Side-chain replacements in a nanobody against a Pseudomonadota DNA-binding protein

Target, a DNA-binding protein from Pseudomonadota: MSAKKDDSLDLCSIKTFAEMSGVSVEEAINWADSGAIPSMKLADFRMVNLARLRDDLLKGKTEFQPGDYSHV

Starting nanobody (VHH): QVQLQESGGGLVQPGGSLRLSCAASGFTISKLIMNWVRQAPEKGLEWVSAIFAPGGTTYYKDSVKGRFTVSRDNAKNTLYLQMNSLKPEDAAQYYCAKMGPDGGRMFFYRGQGTQVTVSS

Predicted structure:
């Protein structure tokens, strides 16, 4: 249950993101490691920040390069 | 093997409507994030709308919200963009796009596109 509108759809596992992108888990890991997609650690788990991805798409981002999200 | 084929473009007057189609082959779109993007002459690629896999939630660039509707027909493996109240600034080559890897990037893989021209 969320106090905000939809917090369970704002994060997904790297495996789930690979499925949503139609790529291997290893390719999605490479994107997260390089910072081509927005990711974060939640406890010991690595998650894709779907909320940030959607916000950036809505703002017009169409190129997702290594370093775009890591350590900024 | 992975292919996207856009169709349904054409010439319309301002205020007119078009329905674009995107037939996918070599992969199934029902579980993927699918996008519409467009490119006008001498302009960069512009994101237009997306449909997300869980729940089929749709998202739109502000300038097209209320006028454009993205949808999909999973049985036909086809993505659609219904465009109403078209304006001259909507004129562009339209592409449907799948995210995928390209040299470490996450890239919008697209078909050949279909041209939308809006003129009086």
């Amino acid at each position: 249950m969320s106090a905000k509108k939809d917090d369970s759809l704002d994060l997904c596992s790297i495996k789930t993101f690979a499925e949503m992108s139609g790529v291997s888990v290893e390719e999605a890991i490479n994107w997260a490691d390089s910072g081509a997609i927005p990711s974060m650690k939640l406890a010991d788990f690595r998650m894709v920040n779907l909320a940030r991805l959607r916000d950036d798409l809505l703002k017009g981002k169409t190129e997702f390069q290594p370093g775009d999200y890591s350590h900024v | 093997q992975v292919q996207l084929q856009e169709s349904g473009g054409g010439l319309v007057q301002p205020g007119g409507s078009l329905r674009l189609s995107c037939a996918a082959s070599g992969f199934t779109i029902s579980k993927l994030i699918m996008n519409w993007v467009r490119q006008a002459p001498e302009k960069g690629l512009e994101w237009v709308s997306a449909i997300f896999a869980p729940g089929g939630t749709t998202y739109y660039k502000d300038s097209v919200k209320g006028r454009f509707t993205v949808s999909r027909d999973n049985a036909k493996n086809t993505l659609y963009l219904q465009m109403n109240s078209l304006k001259p600034e909507d004129a562009a080559q339209y592409y449907c796009a799948k995210m995928g890897p390209d040299g470490g990037r996450m890239f919008f893989y697209r078909g050949q596109g279909t041209q939308v021209t809006v003129s009086s």

The site combined hydrophobic residues from the target's helices (Phe17, Met20, Trp31, Leu53, Leu57, Leu58) and loops (Val23, Ile37, Phe64) with polar ones such as Ser21, Glu27 and Arg54. The binder's CDR1 lay against target Met20, CDR2 against Arg54, and framework Trp47 against Leu57 and Leu58, while CDR3 covered the surface around Trp31 and Phe64. Residues are numbered sequentially along each chain, not by an antibody scheme.

All structures and binding outcomes here came from computation, not from experiment. Each mutant was built on and compared with the baseline, the best design up to that point.

(1) Binder Gly100 in CDR3, which grazed target Val23 and Trp31, was changed to Ala. Predicted binding was stronger, and this mutant became the baseline. Ala100 made only marginal contact with Trp31, so the contacts did not explain the gain; the methyl group may have restrained the loop.

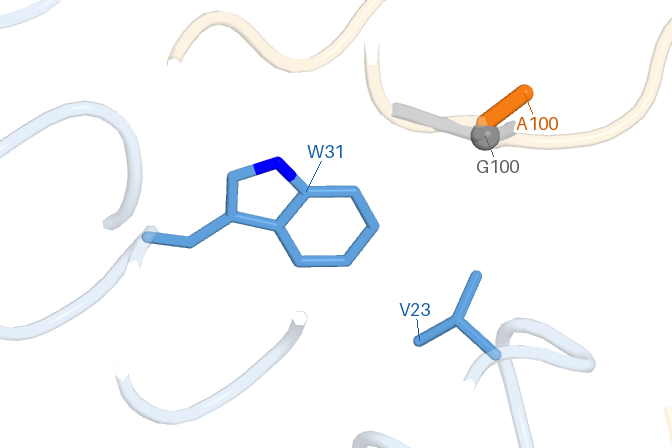
Gly100 to Ala, with the old residue in gray, the new one in orange, and target Val23 and Trp31 in blue. Dashes in these pictures mark polar contacts in a single prediction; the text counts only contacts that most of the models share.

(2) Phe108 to Asn replaced a CDR3 ring that rested on target Leu57 and Thr62. Predicted binding was much weaker. Asn108 found no lasting partner and the binder shifted, losing hydrogen bonds from Lys98 to target Ser21 and from Arg105 to target Trp31. Lys98 bonded instead to the backbone of target Gly22, and binder Met99 engaged Ser21 and Leu53. A small polar amide probably could not hold this end of the loop as the ring had.

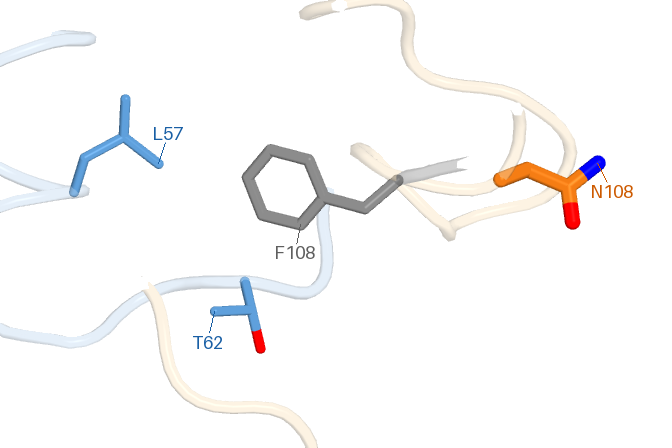
Phe108 to Asn, with target Leu57 and Thr62.

(3) Binder Lys98, which donated a hydrogen bond from CDR3 to the backbone of target Ser21, was changed to Asn. The result was far weaker predicted binding. The mutant could not be placed reliably on the target. Asn can also donate hydrogen bonds, but it is uncharged and was probably too short to reach.

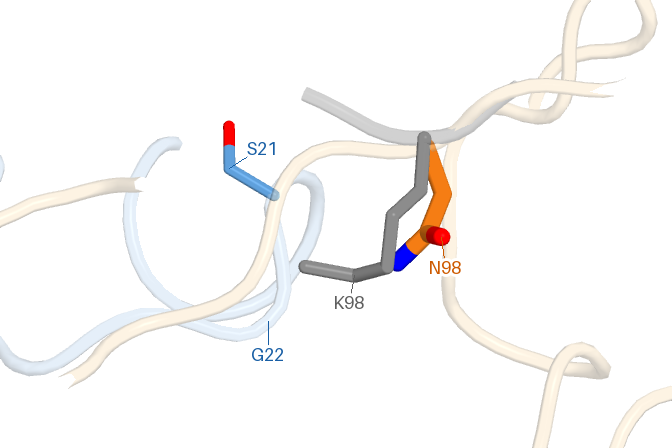
Lys98 to Asn, overlaid on the baseline pose, with target Ser21 and Gly22.

(4) Met106 to Leu altered a CDR3 residue that sat among target Phe17, Trp31, Ile37 and Phe64 and formed a main-chain hydrogen bond with Phe64. Predicted binding was essentially unchanged, and the baseline kept Met. Leu106 preserved all these interactions except the one with Ile37, suggesting that the pocket accepted another aliphatic side chain of similar size.

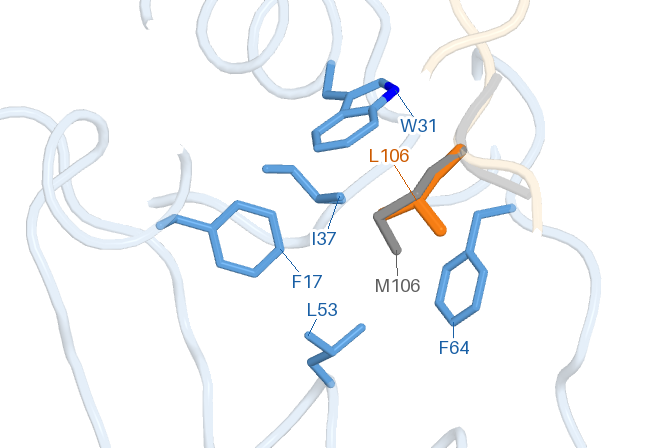
Met106 to Leu, with target Phe17, Trp31, Ile37, Leu53 and Phe64.

(5) Tyr59 to Arg in CDR2 was combined with Pro101 to Glu in CDR3. Tyr59 had hydrogen-bonded to target Ser8 and lain against Arg54, while Pro101 had touched target Val23, Glu27 and Trp31. Binding was predicted to be much weaker. Arg59 now lay beside target Arg54, and Glu101 beside target Glu27. Repulsion between like charges was a likely cause, although the two effects could not be separated.

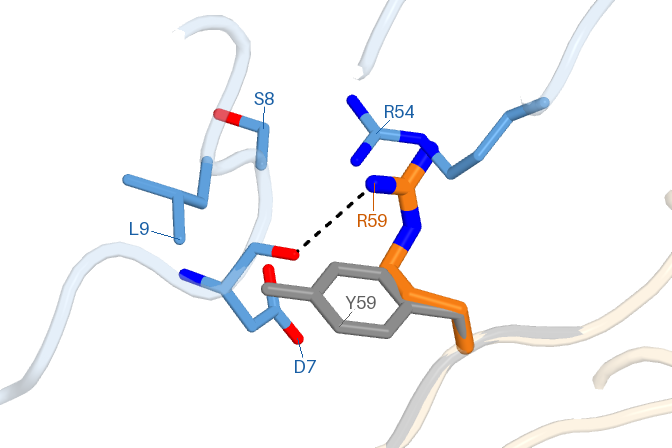
Tyr59 to Arg, with the baseline binder overlaid on the new pose, near target Asp7, Ser8, Leu9 and Arg54.

(6) Ile33 to Val shortened a CDR1 residue that held target Met20 through both side-chain contact and a main-chain hydrogen bond. This mutant had weaker predicted binding. Both interactions persisted, so any explanation is tentative, but the smaller side chain may have fitted Met20 less closely.

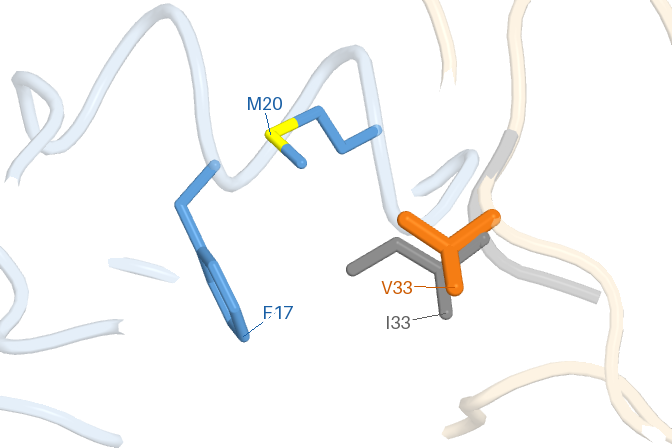
Ile33 to Val, with target Phe17 and Met20.

(7) Thr57 to Lys, Tyr59 to Gly and Arg105 to Tyr were made together. In CDR2, Thr57 had brushed target Asp6 and Ser8, and Tyr59 had engaged Ser8 and Arg54; in CDR3, Arg105 had touched target Gln65 and hydrogen-bonded through its backbone to Trp31. Predicted binding became far weaker. Gly59 had no stable contact, whereas Lys57 met target Asp7 and Ser8, Tyr105 added target Pro66 to the existing partners, and binder Pro54 reached Met20. Losing the Tyr59 side chain plausibly outweighed these additions, but was not tested alone.

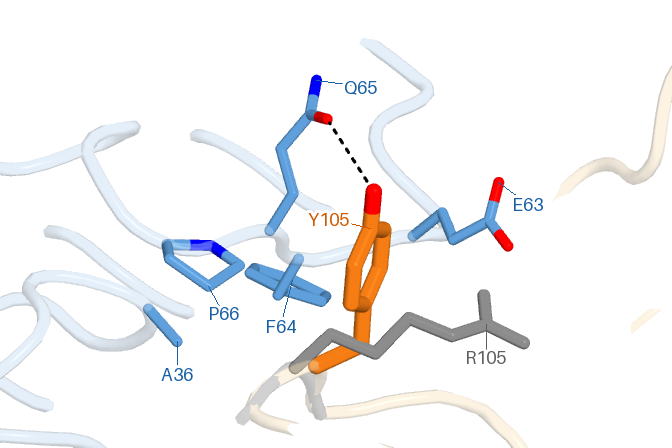
Arg105 to Tyr, with target Ala36, Glu63, Phe64, Gln65 and Pro66.

(8) This mutant carried Phe52 to Asp, Arg105 to Leu and Met106 to Phe. Phe52 in CDR2 had rested against target Arg54, Arg105 had contacted Trp31 and Gln65, and Met106 had filled the pocket at Phe64. Much weaker binding was predicted, and no dependable arrangement of the complex emerged. Although Asp could in principle pair with Arg54, loss of the ring at 52 or crowding at 106 may have mattered more.

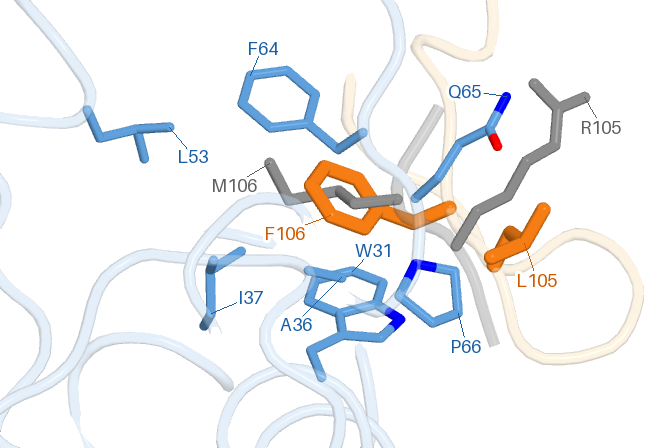
Met106 to Phe and Arg105 to Leu, with target residues including Trp31, Ile37, Phe64 and Gln65.

(9) Binder Leu32 in CDR1, which lay against target Met20 and Gly22, was changed to Phe. Predicted binding weakened sharply. The binder's position was left uncertain, perhaps because a rigid ring was too bulky so close to the target backbone.

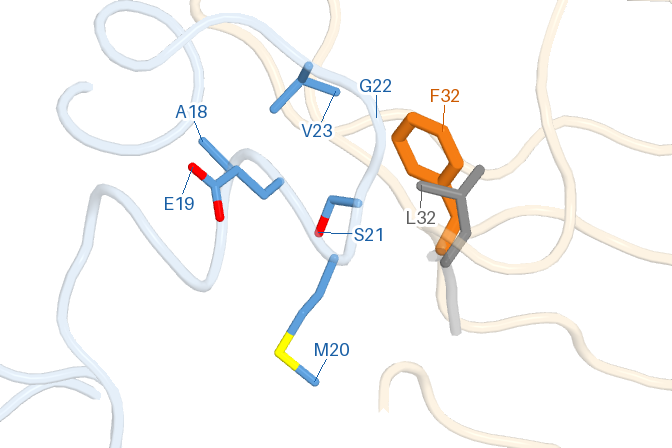
Leu32 to Phe, overlaid on the baseline pose, with target Ala18 through Val23.

(10) Ala100 to Leu was paired with Arg105 to Lys. Ala100 had grazed target Trp31, and Arg105 had contacted Trp31 and Gln65. The pair gave much weaker predicted binding. Both new residues retained the old contacts, which therefore offered no explanation, and neither replacement could be singled out.

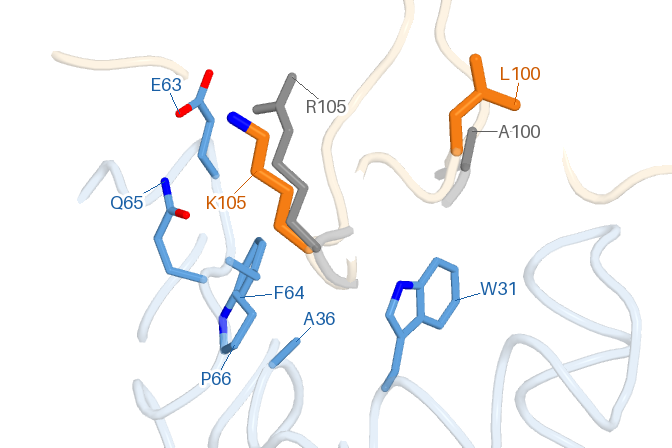
Arg105 to Lys and Ala100 to Leu, with target residues including Trp31, Ala36 and Gln65.

(11) Ala100 to Val, Arg105 to Thr and Met106 to Tyr changed CDR3 residues that all adjoined target Trp31, with Arg105 also on Gln65 and Met106 in the hydrophobic pocket. Predicted binding was far weaker, and the modelled complex was too uncertain to assign contacts. A large ring bearing a hydroxyl may have suited the pocket poorly, or the two beta-branched residues may have strained the loop.

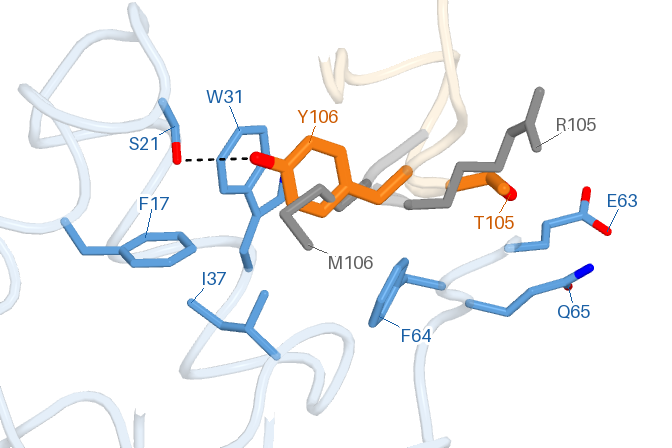
Met106 to Tyr and Arg105 to Thr, with target residues including Phe17, Trp31, Ile37, Phe64 and Gln65.

(12) Thr57 to Arg and Met99 to Phe were combined with the reversion of Ala100 to Gly. The old residues had all made light contact: Thr57 with target Asp6 and Ser8, Met99 in CDR3 with Phe17, Ser21, Val23 and Leu53, and Ala100 with Trp31. Binding was predicted to be stronger, and all three replacements entered the baseline. Arg57 formed a salt bridge with target Asp6. Phe99 kept the light contacts of Met and also grazed target Leu57, against which binder Phe108 no longer packed. The charge pair or fuller coverage of the hydrophobic surface may have helped, but neither was isolated.

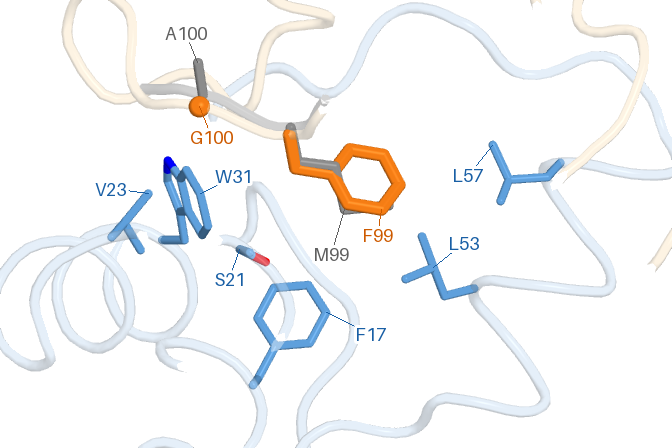
Met99 to Phe and Ala100 to Gly, with target Phe17, Ser21, Val23, Trp31, Leu53 and Leu57.

(13) Lys31 to Leu and Leu32 to Thr in CDR1 accompanied Met106 to Val. Binder Lys31 had skimmed target Glu19 and Met20, Leu32 had rested on Met20, and Met106 had occupied its pocket. Predicted binding was much weaker, with no reliable placement of the binder. The shorter side chains at 32 and 106 may have left hydrophobic surface uncovered, though each replacement's share was unknown.

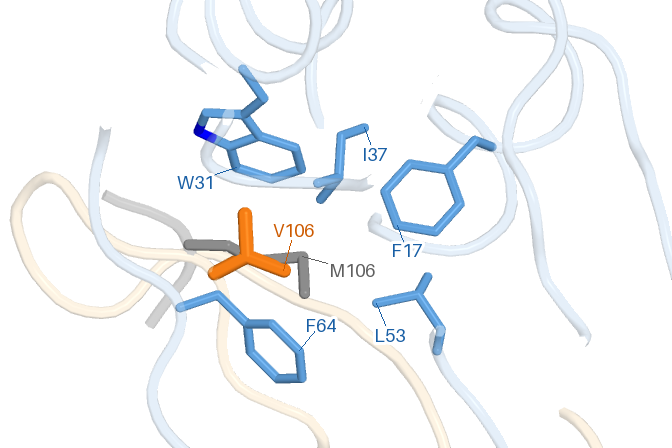
Met106 to Val, with target Phe17, Trp31, Ile37, Leu53 and Phe64.

(14) Ile33 to Leu moved the branch point of a binder side chain lying on target Met20. Weaker predicted binding followed. Leu33 kept the contact and the main-chain hydrogen bond, while binder Phe52, Arg57 and Phe108 gained interactions with target Met20, Asp7 and Leu57, respectively. The contacts thus did not account for the loss. Together with mutant 6, the result suggested a preference for the particular shape of Ile.

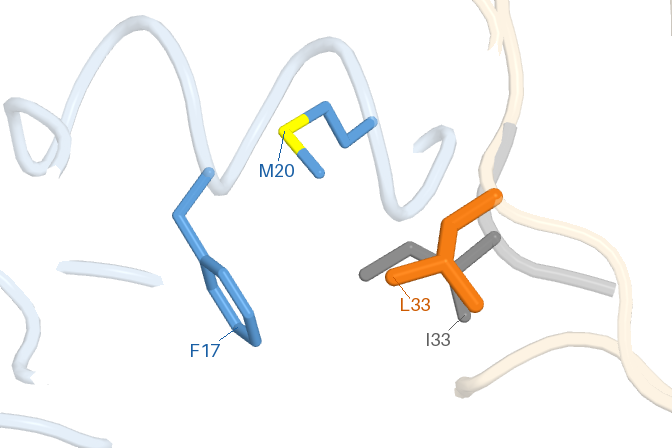
Ile33 to Leu, with target Phe17 and Met20.

(15) Phe99 to Tyr added a hydroxyl to the binder ring that lightly touched target Phe17, Ser21, Val23, Leu53 and Leu57. This made predicted binding far weaker, even though Tyr99 sat more firmly against Ser21 and Leu53 and binder Phe108 regained Leu57. The cost of burying a polar group in mostly hydrophobic surroundings was a plausible reason.

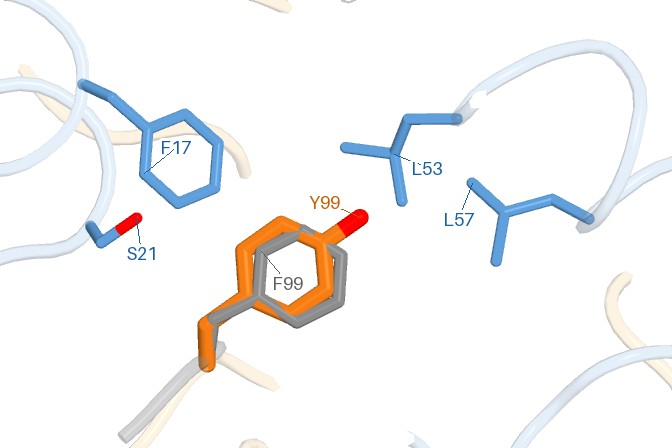
Phe99 to Tyr, with target Phe17, Ser21, Leu53 and Leu57.

(16) Arg57 to Thr was paired with Phe107 to Val. Binder Arg57 had formed the salt bridge with target Asp6, whereas Phe107 in CDR3 had no persistent target contact. Predicted binding was stronger, and the mutant became the baseline. Thr57 only brushed target Asp6, Asp7 and Ser8, and Val107 had no steady partner either, so the contacts left the gain unexplained. The salt bridge was evidently dispensable in this setting, and Val107 may have acted through the conformation of CDR3.

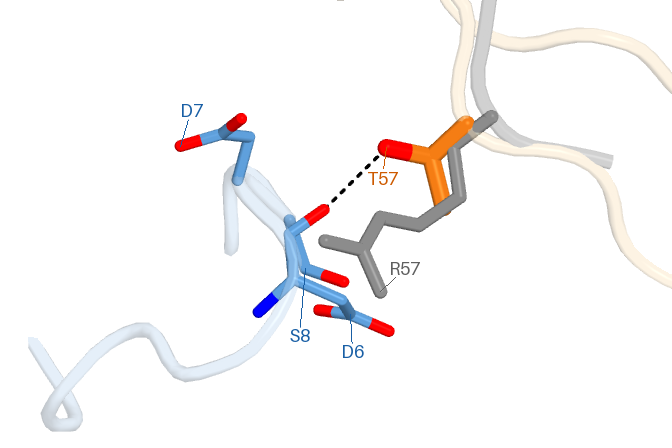
Arg57 to Thr, with target Asp6, Asp7 and Ser8.

(17) Binder Leu32, in contact with target Met20, was changed to Arg. The mutant showed much weaker predicted binding. Arg32 lay against target Gly22 instead, and binder Tyr59 lost its hydrogen bond to Ser8. A long, charged side chain was probably a poor substitute for the hydrophobic contact with Met20.

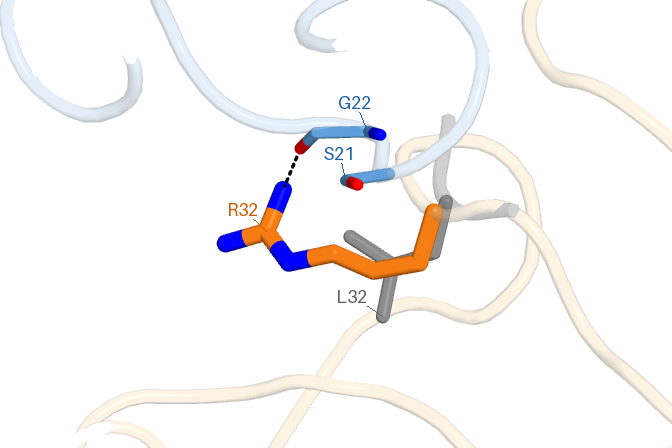
Leu32 to Arg, with the baseline binder overlaid on the new pose, near target Ser21 and Gly22.

Mutant 16 was the best design overall, with a confidently modelled interface and far stronger predicted binding than the start. Because positions 57 and 100 had reverted, it differed from the start only by Met99 to Phe and Phe107 to Val. In this complex, binder Phe99 was seated against target Leu53.

Final nanobody: QVQLQESGGGLVQPGGSLRLSCAASGFTISKLIMNWVRQAPEKGLEWVSAIFAPGGTTYYKDSVKGRFTVSRDNAKNTLYLQMNSLKPEDAAQYYCAKFGPDGGRMVFYRGQGTQVTVSS

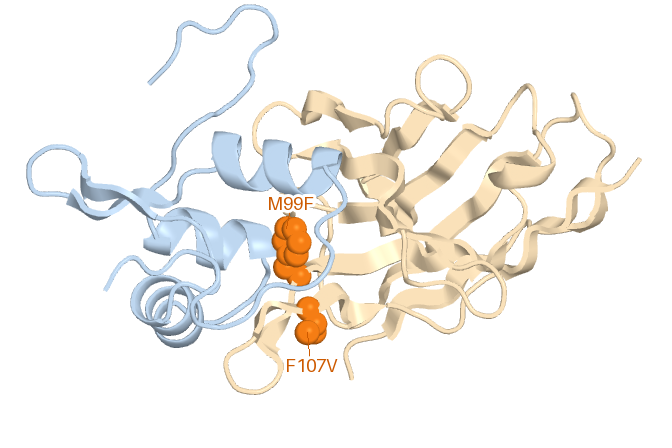
The final complex, with the target in pale blue, the binder in pale orange, and the side chains changed from the start, Phe99 and Val107, as orange spheres.

The predictions favored a binder that covered the target's hydrophobic surface with closely fitted side chains. In CDR3, this meant Met or Leu at 106 for the pocket around target Trp31 and Phe64, Phe108 on Thr62, Pro101 on Glu27 and Trp31, and a long donor, Lys98, for the Ser21 backbone. Phe99 and Val107 were favored as a pair. In CDR1, Leu32 and Ile33 were preferred against target Met20. The best design also kept Phe52 and Tyr59 against target Arg54, Arg105 at Trp31 and Gln65, and Trp47 on Leu57 and Leu58, although these residues, like Pro101, were never varied alone.

Single replacements argued against Asn at binder positions 98 and 108, a hydroxyl on the ring at 99, Phe or Arg at 32, and even close relatives of Ile at 33. With less certainty, combined replacements argued against aromatic or short side chains at 106, removal of Tyr59, and like charges beside target Arg54 or Glu27. Throughout, the predictions favored side chains of suitable shape and polarity more consistently than they favored added contacts.